# Designing against a helix and strand edge on a glycosyltransferase

The target is a glycosyltransferase from Duganella guangzhouensis, perhaps only one domain of it. Its binding site poses a mixed chemical problem. One helix offers greasy Leu34, Leu37 and Val41, but sets them among His38, Lys35 and acidic Asp31. Beside it lie a loop with Gly44, Arg45 and Asp46, then a strand with Val47 and Ala49. A binder must cover the grease without stranding the polar groups.

Target sequence: MPAPSFAGDFAVDWTQTNQRADVAFWGTHNDRRLKLLHFLVSKGRDVRALTGHYGQHLSAAVAQSRLCLNAHFYASGIFELARCLRPLAMGMPIVSETSNLPTLVDWRQSGIFFREYDELAASCDELLFQPELLHYSMRQTQHFLNRPDWAELTRQSMLSMVA

The starting point is a 63-residue minibinder. Its Val13, Leu27 and Leu29 cover the target's helix, its Asn31 bonds to the backbone there, and its third strand, around Arg36, runs along the target's Val47.

Starting design: SRRLVLRFLAPNVRARFTRNPDGTYTLTLTNDSGSRAIIDLPPDFEFSPDSLLEAEDEDEDED

The predicted pose of the binder on its target:
């Protein structure tokens, strides 16, 4: 019986820097998230800040960036799994604010780079200058998504975050 | 009537606010080298005690 796998090619060639923003960030903004975006710009990064994009529109907009960034709306936030699934499935490298992750799924194996809030902007900058880290992220994500139990592990993670 | 102002901006970053027809703001941040972000702020934007932004009452500045 064949195991489920991610069969599609990643749509994004993040090694191409021409005509692409450095960092994509999506969702609602508050001061906490704005401070992060401001710091990235101060470091010379192009940021694609996306509001109100969902589904295929979000995918197309995110594909115009080299890296995805996720940060909690509040410092007490929990990893926004549902928000990160589409960029992850696209093979986008992701830097995400860390939290207490569910024990049912080891998301540290997903290719996502988990960092404390104060390290997020510096980590984005570091990855953008080190294409080997971006390639590592893609390979880890591809391996993670091809696990035969991926769909069940994702479902269990979603349920444990609600609980 | 309200306007947003920046309190804490890195010296190599410029900011421009554009008031949208629906009363919300778009903030454009530009680095001296041309790097930028274009950010649609929500109508209920949250401020913290050391916020990058603060709201000022426009009526206080009229002559």
């Amino acid at each position: 019986m064949p195991a489920p796998s991610f069969a599609g090619d990643f749509a994004v060639d993040w090694t191409q820097t021409n005509q692409r923003a450095d960092v994509a960030f999506w969702g609602t903004h508050n001061d906490r998230r704005l401070k992060l975006l401001h710091f990235l710009v101060s470091k010379g990064r192009d940021v694609r800040a996306l509001t109100g994009h969902y589904g295929q529109h979000l995918s197309a907009a995110v594909a115009q960036s080299r890296l995805c960034l996720n940060a909690h709306f509040y410092a007490s936030g929990i990893f926004e799994l549902a928000r990160c699934l589409r960029p992850l499935a696209m093979g986008m490298p992701i830097v995400s604010e860390t939290s207490n992750l569910p024990t049912l799924v080891d998301w540290r194996q997903s290719g996502i780079f988990f960092r404390e809030y104060d390290e997020l902007a510096a980590s984005c900058d570091e990855l953008l200058f080190q294409p080997e880290l971006l390639h590592y992220s893609m390979r880890q994500t591809q391996h993670f998504l091809n696990r035969p139990d991926w769909a069940e592990l994702t479902r269990q993670s979603m349920l444990s975050m609600v609980a | 009537s309200r306007r947003l102002v920046l309190r804490f901006l890195a010296p190599n970053v410029r900011a421009r606010f554009t008031r949208n027809p629906d009363g919300t703001y778009t903030l454009t941040l530009t680095n001296d080298s041309g790097s930028r972000a274009i950010i649609d702020l929500p109508p209920d934007f949250e401020f913290s005690p050391d916020s990058l932004l603060e709201a000022e009452d426009e009526d206080e500045d009229e002559d």

Everything below, structures and outcomes alike, is computed at the modelled interface, not measured.

## Leucine for Ala10, isoleucine for Leu29

Would ordering leucine in place of Ala10, with isoleucine in place of Leu29, give me a better binder than I have now? No, a far worse binder is predicted, so the starting design stays. Ala10, in a loop, makes a backbone hydrogen bond to the target's His38; Leu29, on the second strand, covers His38 and Val41. The candidate's model has no trustworthy placement on the target. Leucine's extra bulk at 10 may be hard to fit, but the pair can't be separated.

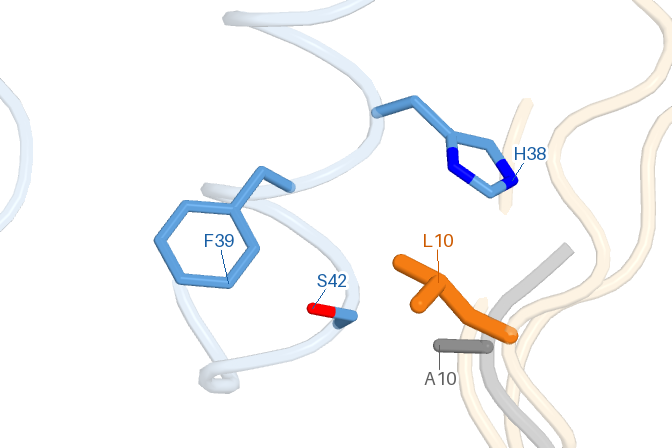
Leucine in place of Ala10, near the target's His38, Phe39 and Ser42; the old side chain is gray, the new one orange and the target's residues blue. Each close-up shows one of several predicted models, with close polar atoms joined by dashes; the discussion ignores those that don't recur across predictions.

## Threonine for Leu27, asparagine for Arg36

What do threonine in place of Leu27 and asparagine in place of Arg36 do to affinity for the target? They lower it greatly, by prediction, and neither is kept. Leu27 rests against the target's Leu34, where smaller, more polar threonine offers less grease. Arg36 bonds through its backbone to the target's Asp46 and Val47; asparagine also gives up a positive charge near Asp46. Either loss could contribute to a model that no longer docks reliably.

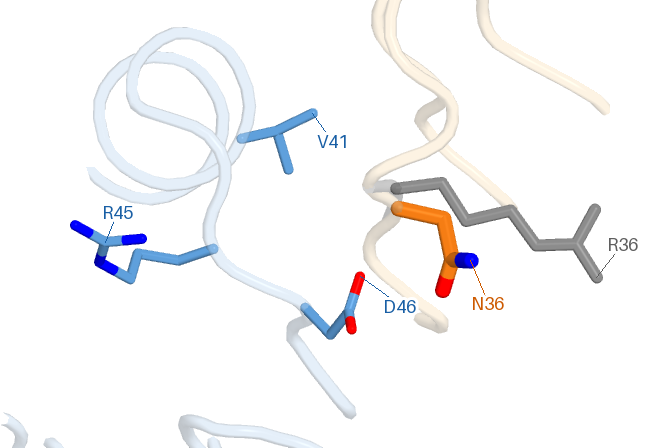
Asparagine in place of Arg36, with the target's Val41, Arg45 and Asp46.

## Isoleucine for Leu9, leucine for Ile38

Does the variant with isoleucine in place of Leu9 and leucine in place of Ile38 hold on to the target more tightly? Seemingly not; its predicted grip loosens severely, and the best design so far is unchanged. Both residues sit at the margin: Leu9 only grazes the target's His38, and Ile38 grazes Val47 and Ala49. These swaps preserve greasiness, so the old contacts don't explain why the binding pose becomes unreliable.

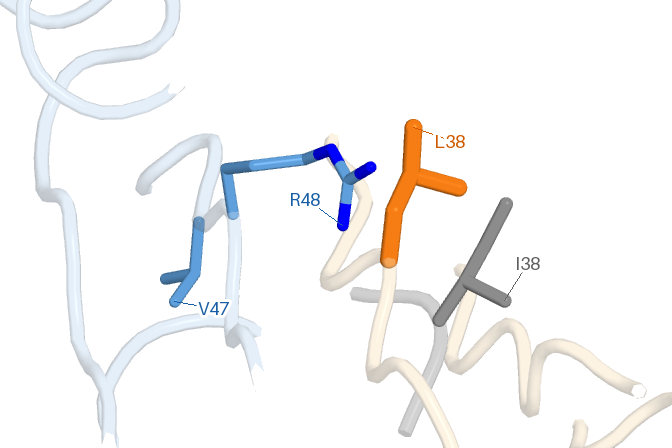
Leucine in place of Ile38, with the target's Val47 and Arg48.

## Proline for Asp40, tyrosine for Phe45

Say what proline in place of Asp40 and tyrosine in place of Phe45 do to the interaction with the target. Nothing notable; the predicted interaction holds about as before, and the substitutions are not carried forward. Pro40, at the end of the third strand, gains a backbone hydrogen bond to the target's Thr51. Tyr45 keeps its ring against Asn30 and Leu34, loses contact with His29, and hydrogen-bonds to Asp31. Tyrosine's hydroxyl suits a site that is part greasy, part acidic.

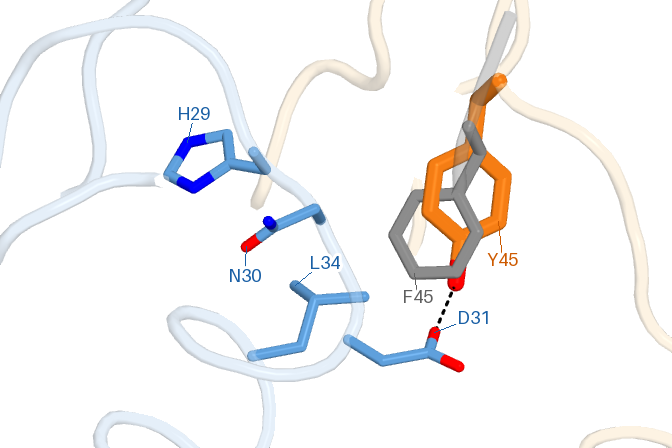
Tyrosine in place of Phe45, with the target's His29, Asn30, Asp31 and Leu34.

## Histidine for Val13, glutamine for Leu52

True or false: the variant with histidine in place of Val13 and glutamine in place of Leu52 binds the target less tightly than the best design so far does. True, it is predicted to bind far less tightly, and it is dropped. Val13 nestles against the target's His38, Val41 and Ser42, while Leu52 touches Leu34 and His38 and makes a backbone bond to Asp31. Both substitutions put polar groups where greasy ones were, a plausible reason for losing a dependable pose.

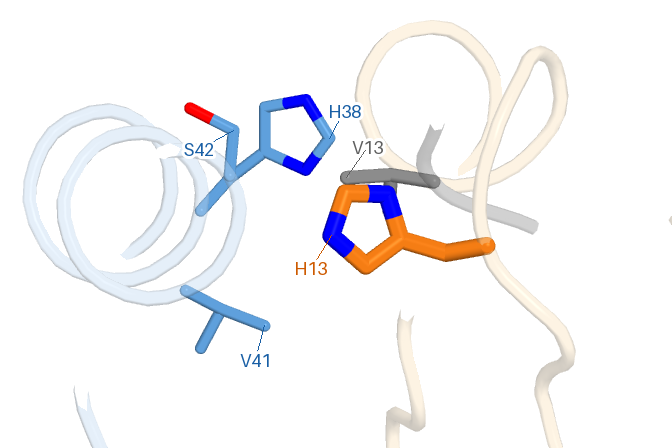
Histidine in place of Val13, with the target's His38, Val41 and Ser42.

## Serine for Ala10, tyrosine for Glu46

Would ordering serine in place of Ala10, with tyrosine in place of Glu46, give me a better binder than I have now? No, a worse binder is predicted, and the starting design remains the reference. Ser10 keeps the backbone bond to the target's His38 and even adds a side-chain one. Tyr46, though, finds no lasting partner where Glu46 had only grazed Asp31. Elsewhere, Asn31 loses its bond to Ser42's backbone and Phe45 its contact with Asp31. One added hydrogen bond needn't repay such losses.

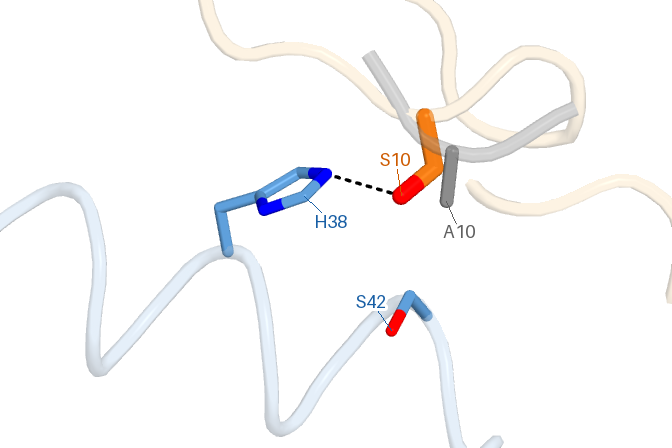
Serine in place of Ala10, with the target's His38 and Ser42.

## Serine for Val13, glutamate for Asp50

What do serine in place of Val13 and glutamate in place of Asp50 do to affinity for the target? They lower it greatly in the prediction, so both are set aside. Serine is smaller and more polar than the valine that covers the target's His38, Val41 and Ser42. Asp50 offers a backbone bond to Lys35, and glutamate keeps its charge. Lost grease at 13 may therefore matter more, though the paired test cannot prove it. The candidate has no reliable pose.

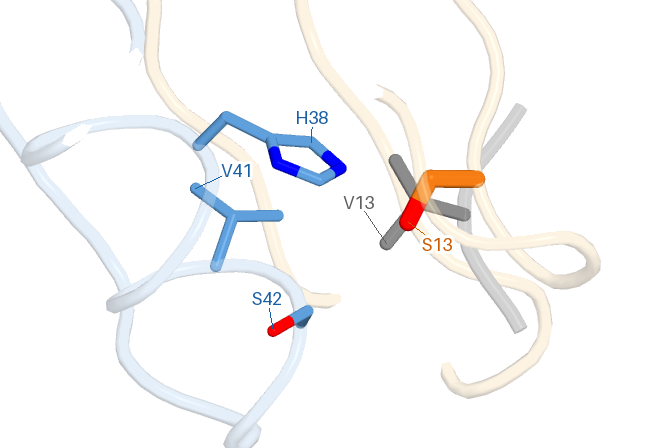
Serine in place of Val13, with the target's His38, Val41 and Ser42.

## Tyrosine for Arg36, serine for Pro42

Does the variant with tyrosine in place of Arg36 and serine in place of Pro42 hold on to the target more tightly? Seemingly not; its predicted grip loosens severely, and the best design so far stands. Arg36's bonds to the target's Asp46 and Val47 run through its backbone, which tyrosine also has, but the positive charge near Asp46 is gone. Pro42 rests on Thr28 and His29, and small, polar serine covers less. The modelled placement can't be trusted, so neither effect can be singled out.

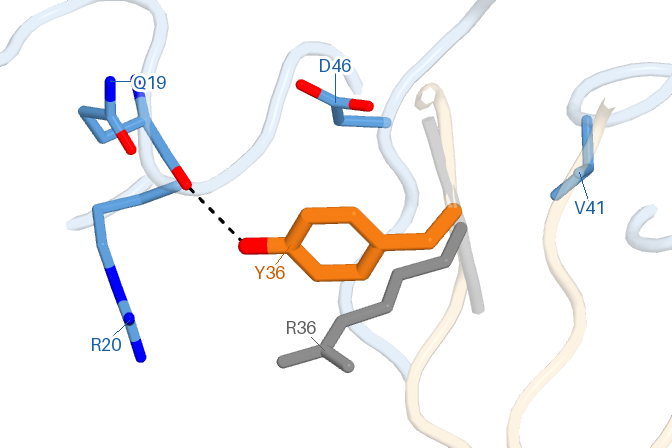
Tyrosine in place of Arg36, with the target's Gln19, Arg20, Val41 and Asp46.

## Threonine for Asn31, histidine for Glu46

Say what threonine in place of Asn31 and histidine in place of Glu46 do to the interaction with the target. They loosen it greatly, according to the prediction, and are not kept. On the second strand, Asn31's side chain bonds to the backbone of the target's Val41 and Ser42. Threonine lacks the amide that makes those bonds, a likely handicap. Glu46 only grazes Asp31 and Tyr74, so its part is harder to judge. No dependable pose survives.

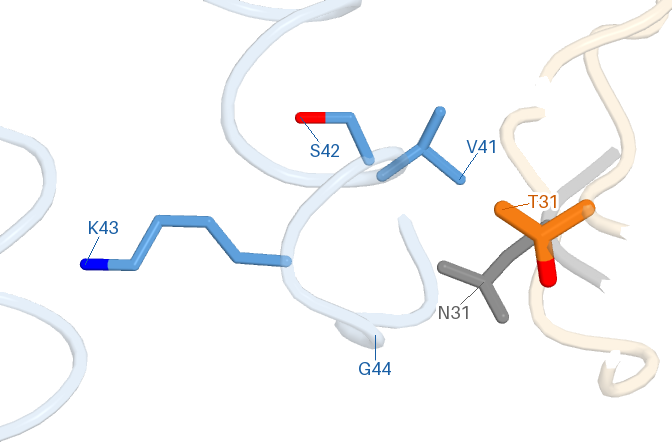
Threonine in place of Asn31, with the target's Val41, Ser42, Lys43 and Gly44.

## Glutamate for Arg36, methionine for Leu52

True or false: the variant with glutamate in place of Arg36 and methionine in place of Leu52 binds the target less tightly than the best design so far does. True, it is predicted to bind far less tightly, and the design to beat is still the start. Glutamate sets a negative charge near the target's Asp46, where like charges should repel. Methionine stays greasy at a position touching Leu34 and His38. The charge reversal is the plainer suspect for the unreliable pose, but it isn't isolated.

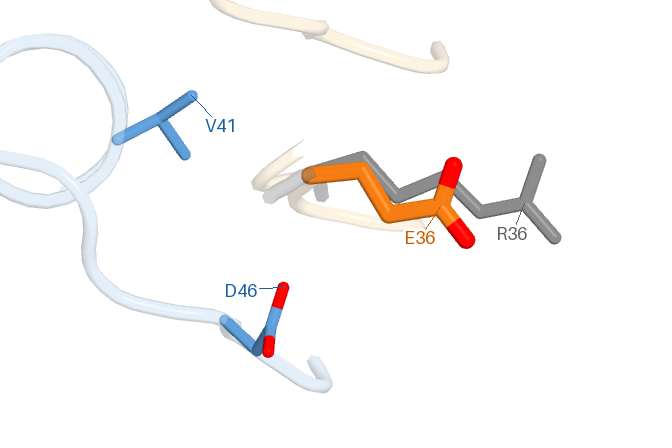
Glutamate in place of Arg36, with the target's Val41 and Asp46.

## Histidine for Ser35, isoleucine for Ala37

Would ordering histidine in place of Ser35, with isoleucine in place of Ala37, give me a better binder than I have now? No, a far worse binder is predicted, and neither substitution is kept. Both sit on the third strand: Ser35 lies on the target's Gly44 and Arg45 and bonds to Gly44's backbone, while Ala37 touches Val47. Each replacement is bulkier, and crowding could explain why the candidate no longer docks convincingly.

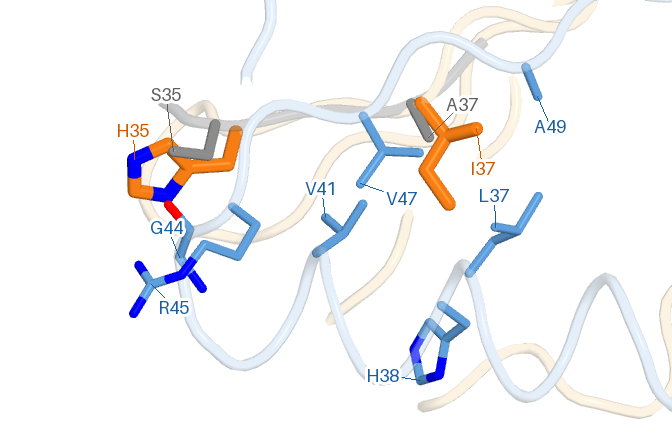
Histidine in place of Ser35 and isoleucine in place of Ala37, with the target's Leu37, His38, Val41, Gly44, Arg45, Val47 and Ala49.

## Alanine for Ser35, tyrosine for Phe45

What do alanine in place of Ser35 and tyrosine in place of Phe45 do to affinity for the target? They raise it, by prediction, and both are carried forward. Ala35 gives up the bond to Gly44's backbone but still lies on the target's Gly44 and Arg45. Tyr45 stays against His29, Asn30 and Leu34 and hydrogen-bonds to Asp31. Tyrosine's mix of ring and hydroxyl fits this patch, but the gain belongs to the pair.

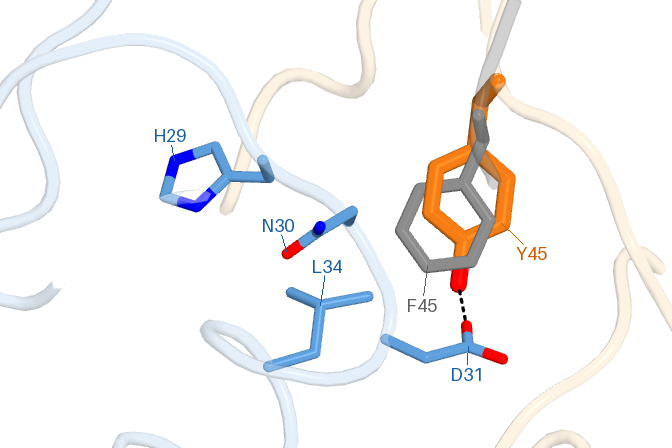
Tyrosine in place of Phe45, with the target's His29, Asn30, Asp31 and Leu34.

## Isoleucine for Leu4, proline for Asp40

Does the variant with isoleucine in place of Leu4 and proline in place of Asp40 hold on to the target more tightly? Seemingly not; its predicted grip stays similar, and the design with Ala35 and Tyr45 is retained. Residue 4, in the first helix, has no lasting target contact before or after. Pro40 rests on the target's Thr51 just as Asp40 did. With the contacts so little altered, an even result is unsurprising.

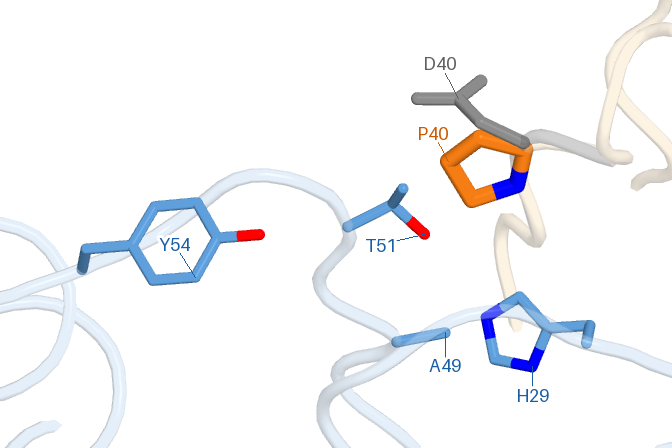
Proline in place of Asp40, with the target's His29, Ala49, Thr51 and Tyr54.

## Glutamine for Pro42, lysine for Leu52

Say what glutamine in place of Pro42 and lysine in place of Leu52 do to the interaction with the target. They loosen it, the prediction says, and are not kept. Gln42 trades contact with the target's His29 side for Thr28 and a side-chain bond to His29's backbone. Lys52 loses Leu52's contacts with Lys35 and His38. A positive charge beside Lys35 is poorly placed, which may outweigh the new bond at 42.

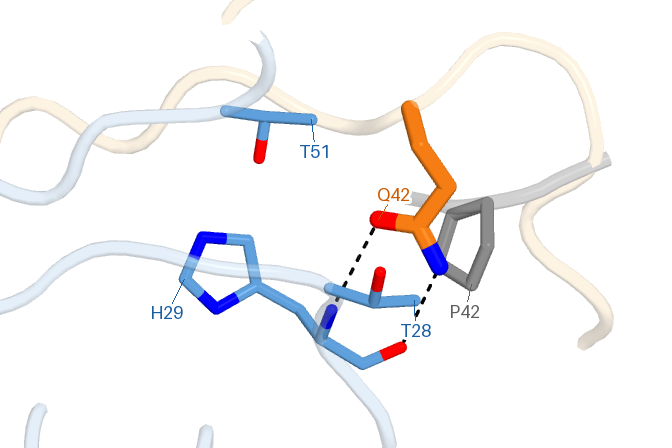
Glutamine in place of Pro42, with the target's Thr28, His29 and Thr51.

## Phenylalanine for Leu29, proline for Asp40

True or false: the variant with phenylalanine in place of Leu29 and proline in place of Asp40 binds the target less tightly than the best design so far does. False; it is predicted to bind more tightly, and both substitutions join Ala35 and Tyr45. Phe29 still covers the target's His38 and Val41, now with a broader aromatic surface. Pro40 touches Ala49 and gains a backbone bond to Thr51. The binder's first helix also engages, with Leu4 on Asp31 and Phe8 on Leu34. The pair shares the credit.

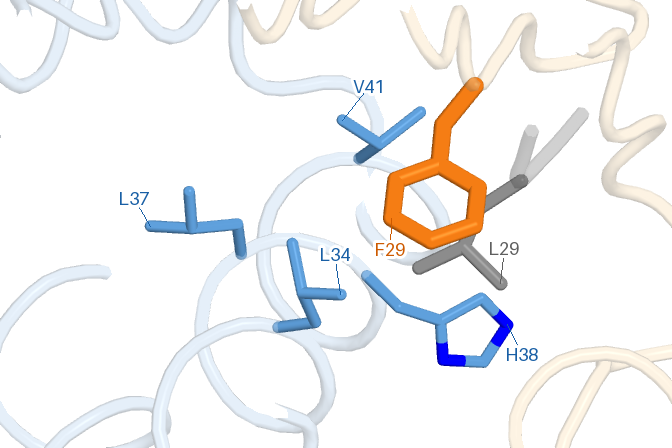
Phenylalanine in place of Leu29, with the target's Leu34, Leu37, His38 and Val41.

## Isoleucine for Leu4, serine for Asn31

Would ordering isoleucine in place of Leu4, with serine in place of Asn31, give me a better binder than I have now? No, a worse binder is predicted, so the best design so far keeps its leucine and asparagine. Ser31 still touches the target's Val41 but loses both bonds to the backbone of Val41 and Ser42; its shorter side chain may not reach. Ile4 drops its contact with Asp31, and Ser1 loses its backbone bond there too.

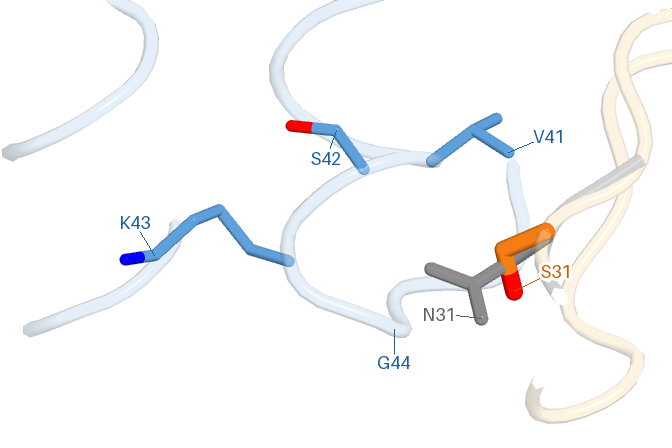
Serine in place of Asn31, with the target's Val41, Ser42, Lys43 and Gly44.

## Isoleucine for Leu4, asparagine for Val5

What do isoleucine in place of Leu4 and asparagine in place of Val5 do to affinity for the target? They lower it greatly, by prediction, and are rejected. Ile4 moves from the target's Asp31 to Leu34, and Asn5 gains a backbone bond to Asp31. Yet Ser1 loses its bond to Asp31, Asn31 its bond to Ser42's backbone, and Leu41 its contact with Leu34. Other contacts appear, so the tally alone doesn't explain so large a drop.

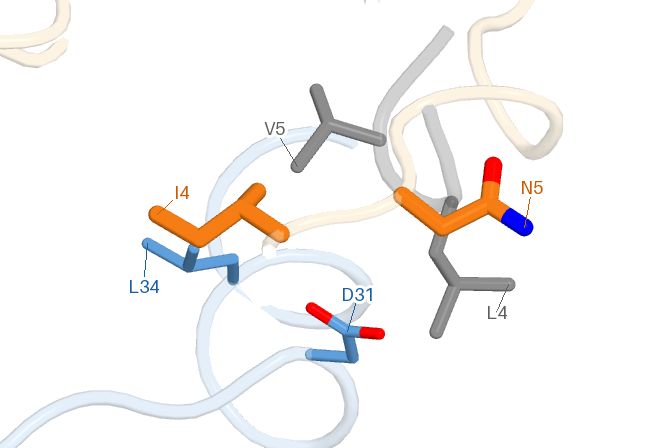
Isoleucine in place of Leu4 and asparagine in place of Val5, near the target's Asp31 and Leu34, with the old binder laid onto the new pose.

## The best design overall

The best design carries Phe29, Ala35, Pro40 and Tyr45, and is predicted to be far better than the start.

Final design: SRRLVLRFLAPNVRARFTRNPDGTYTLTFTNDSGARAIIPLPPDYEFSPDSLLEAEDEDEDED

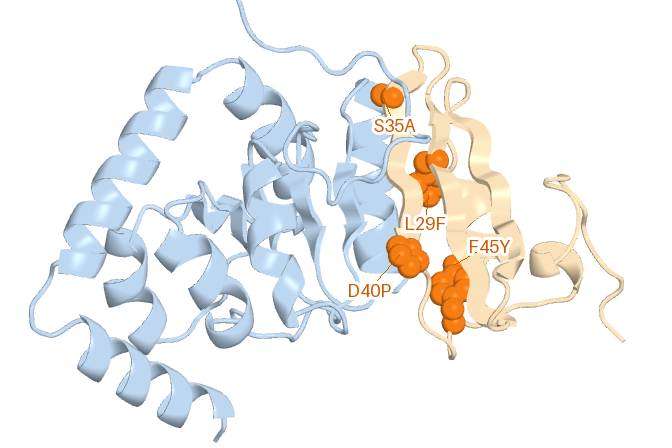
The whole final complex, target pale blue and binder pale orange, with the side chains that differ from the start as orange spheres.

## What this target wants from a binder

The predictions favor a greasy centre over the target's helix. Val13 covers His38, Val41 and Ser42, and both polar replacements fare far worse. Leu27 meets Leu34. At 29, phenylalanine appears in a better candidate and isoleucine in a far worse one, each with a partner.

Around that centre, they favor precise polar contacts. Asn31 should stay: threonine and serine both come with losses. Tyrosine at 45 serves Leu34 and Asp31 together, though its pairings were once neutral and once better. Arg36 is best left alone, since every replacement tried accompanies a severe loss near Asp46.

Along the strand edge, small residues look safest: alanine at 35 and 37, where bulkier side chains came with a collapse. Proline at 40 is tolerated and may help. At 52, keep leucine; polar, charged and even methionine replacements all sit in weaker candidates.

Avoid polar swaps in the greasy centre, negative charge near Asp46 and positive charge near Lys35. Be wary, too, of swaps that look conservative, such as those at 9 and 38. Most substitutions were tested in pairs, so these are leanings to test singly, not rules.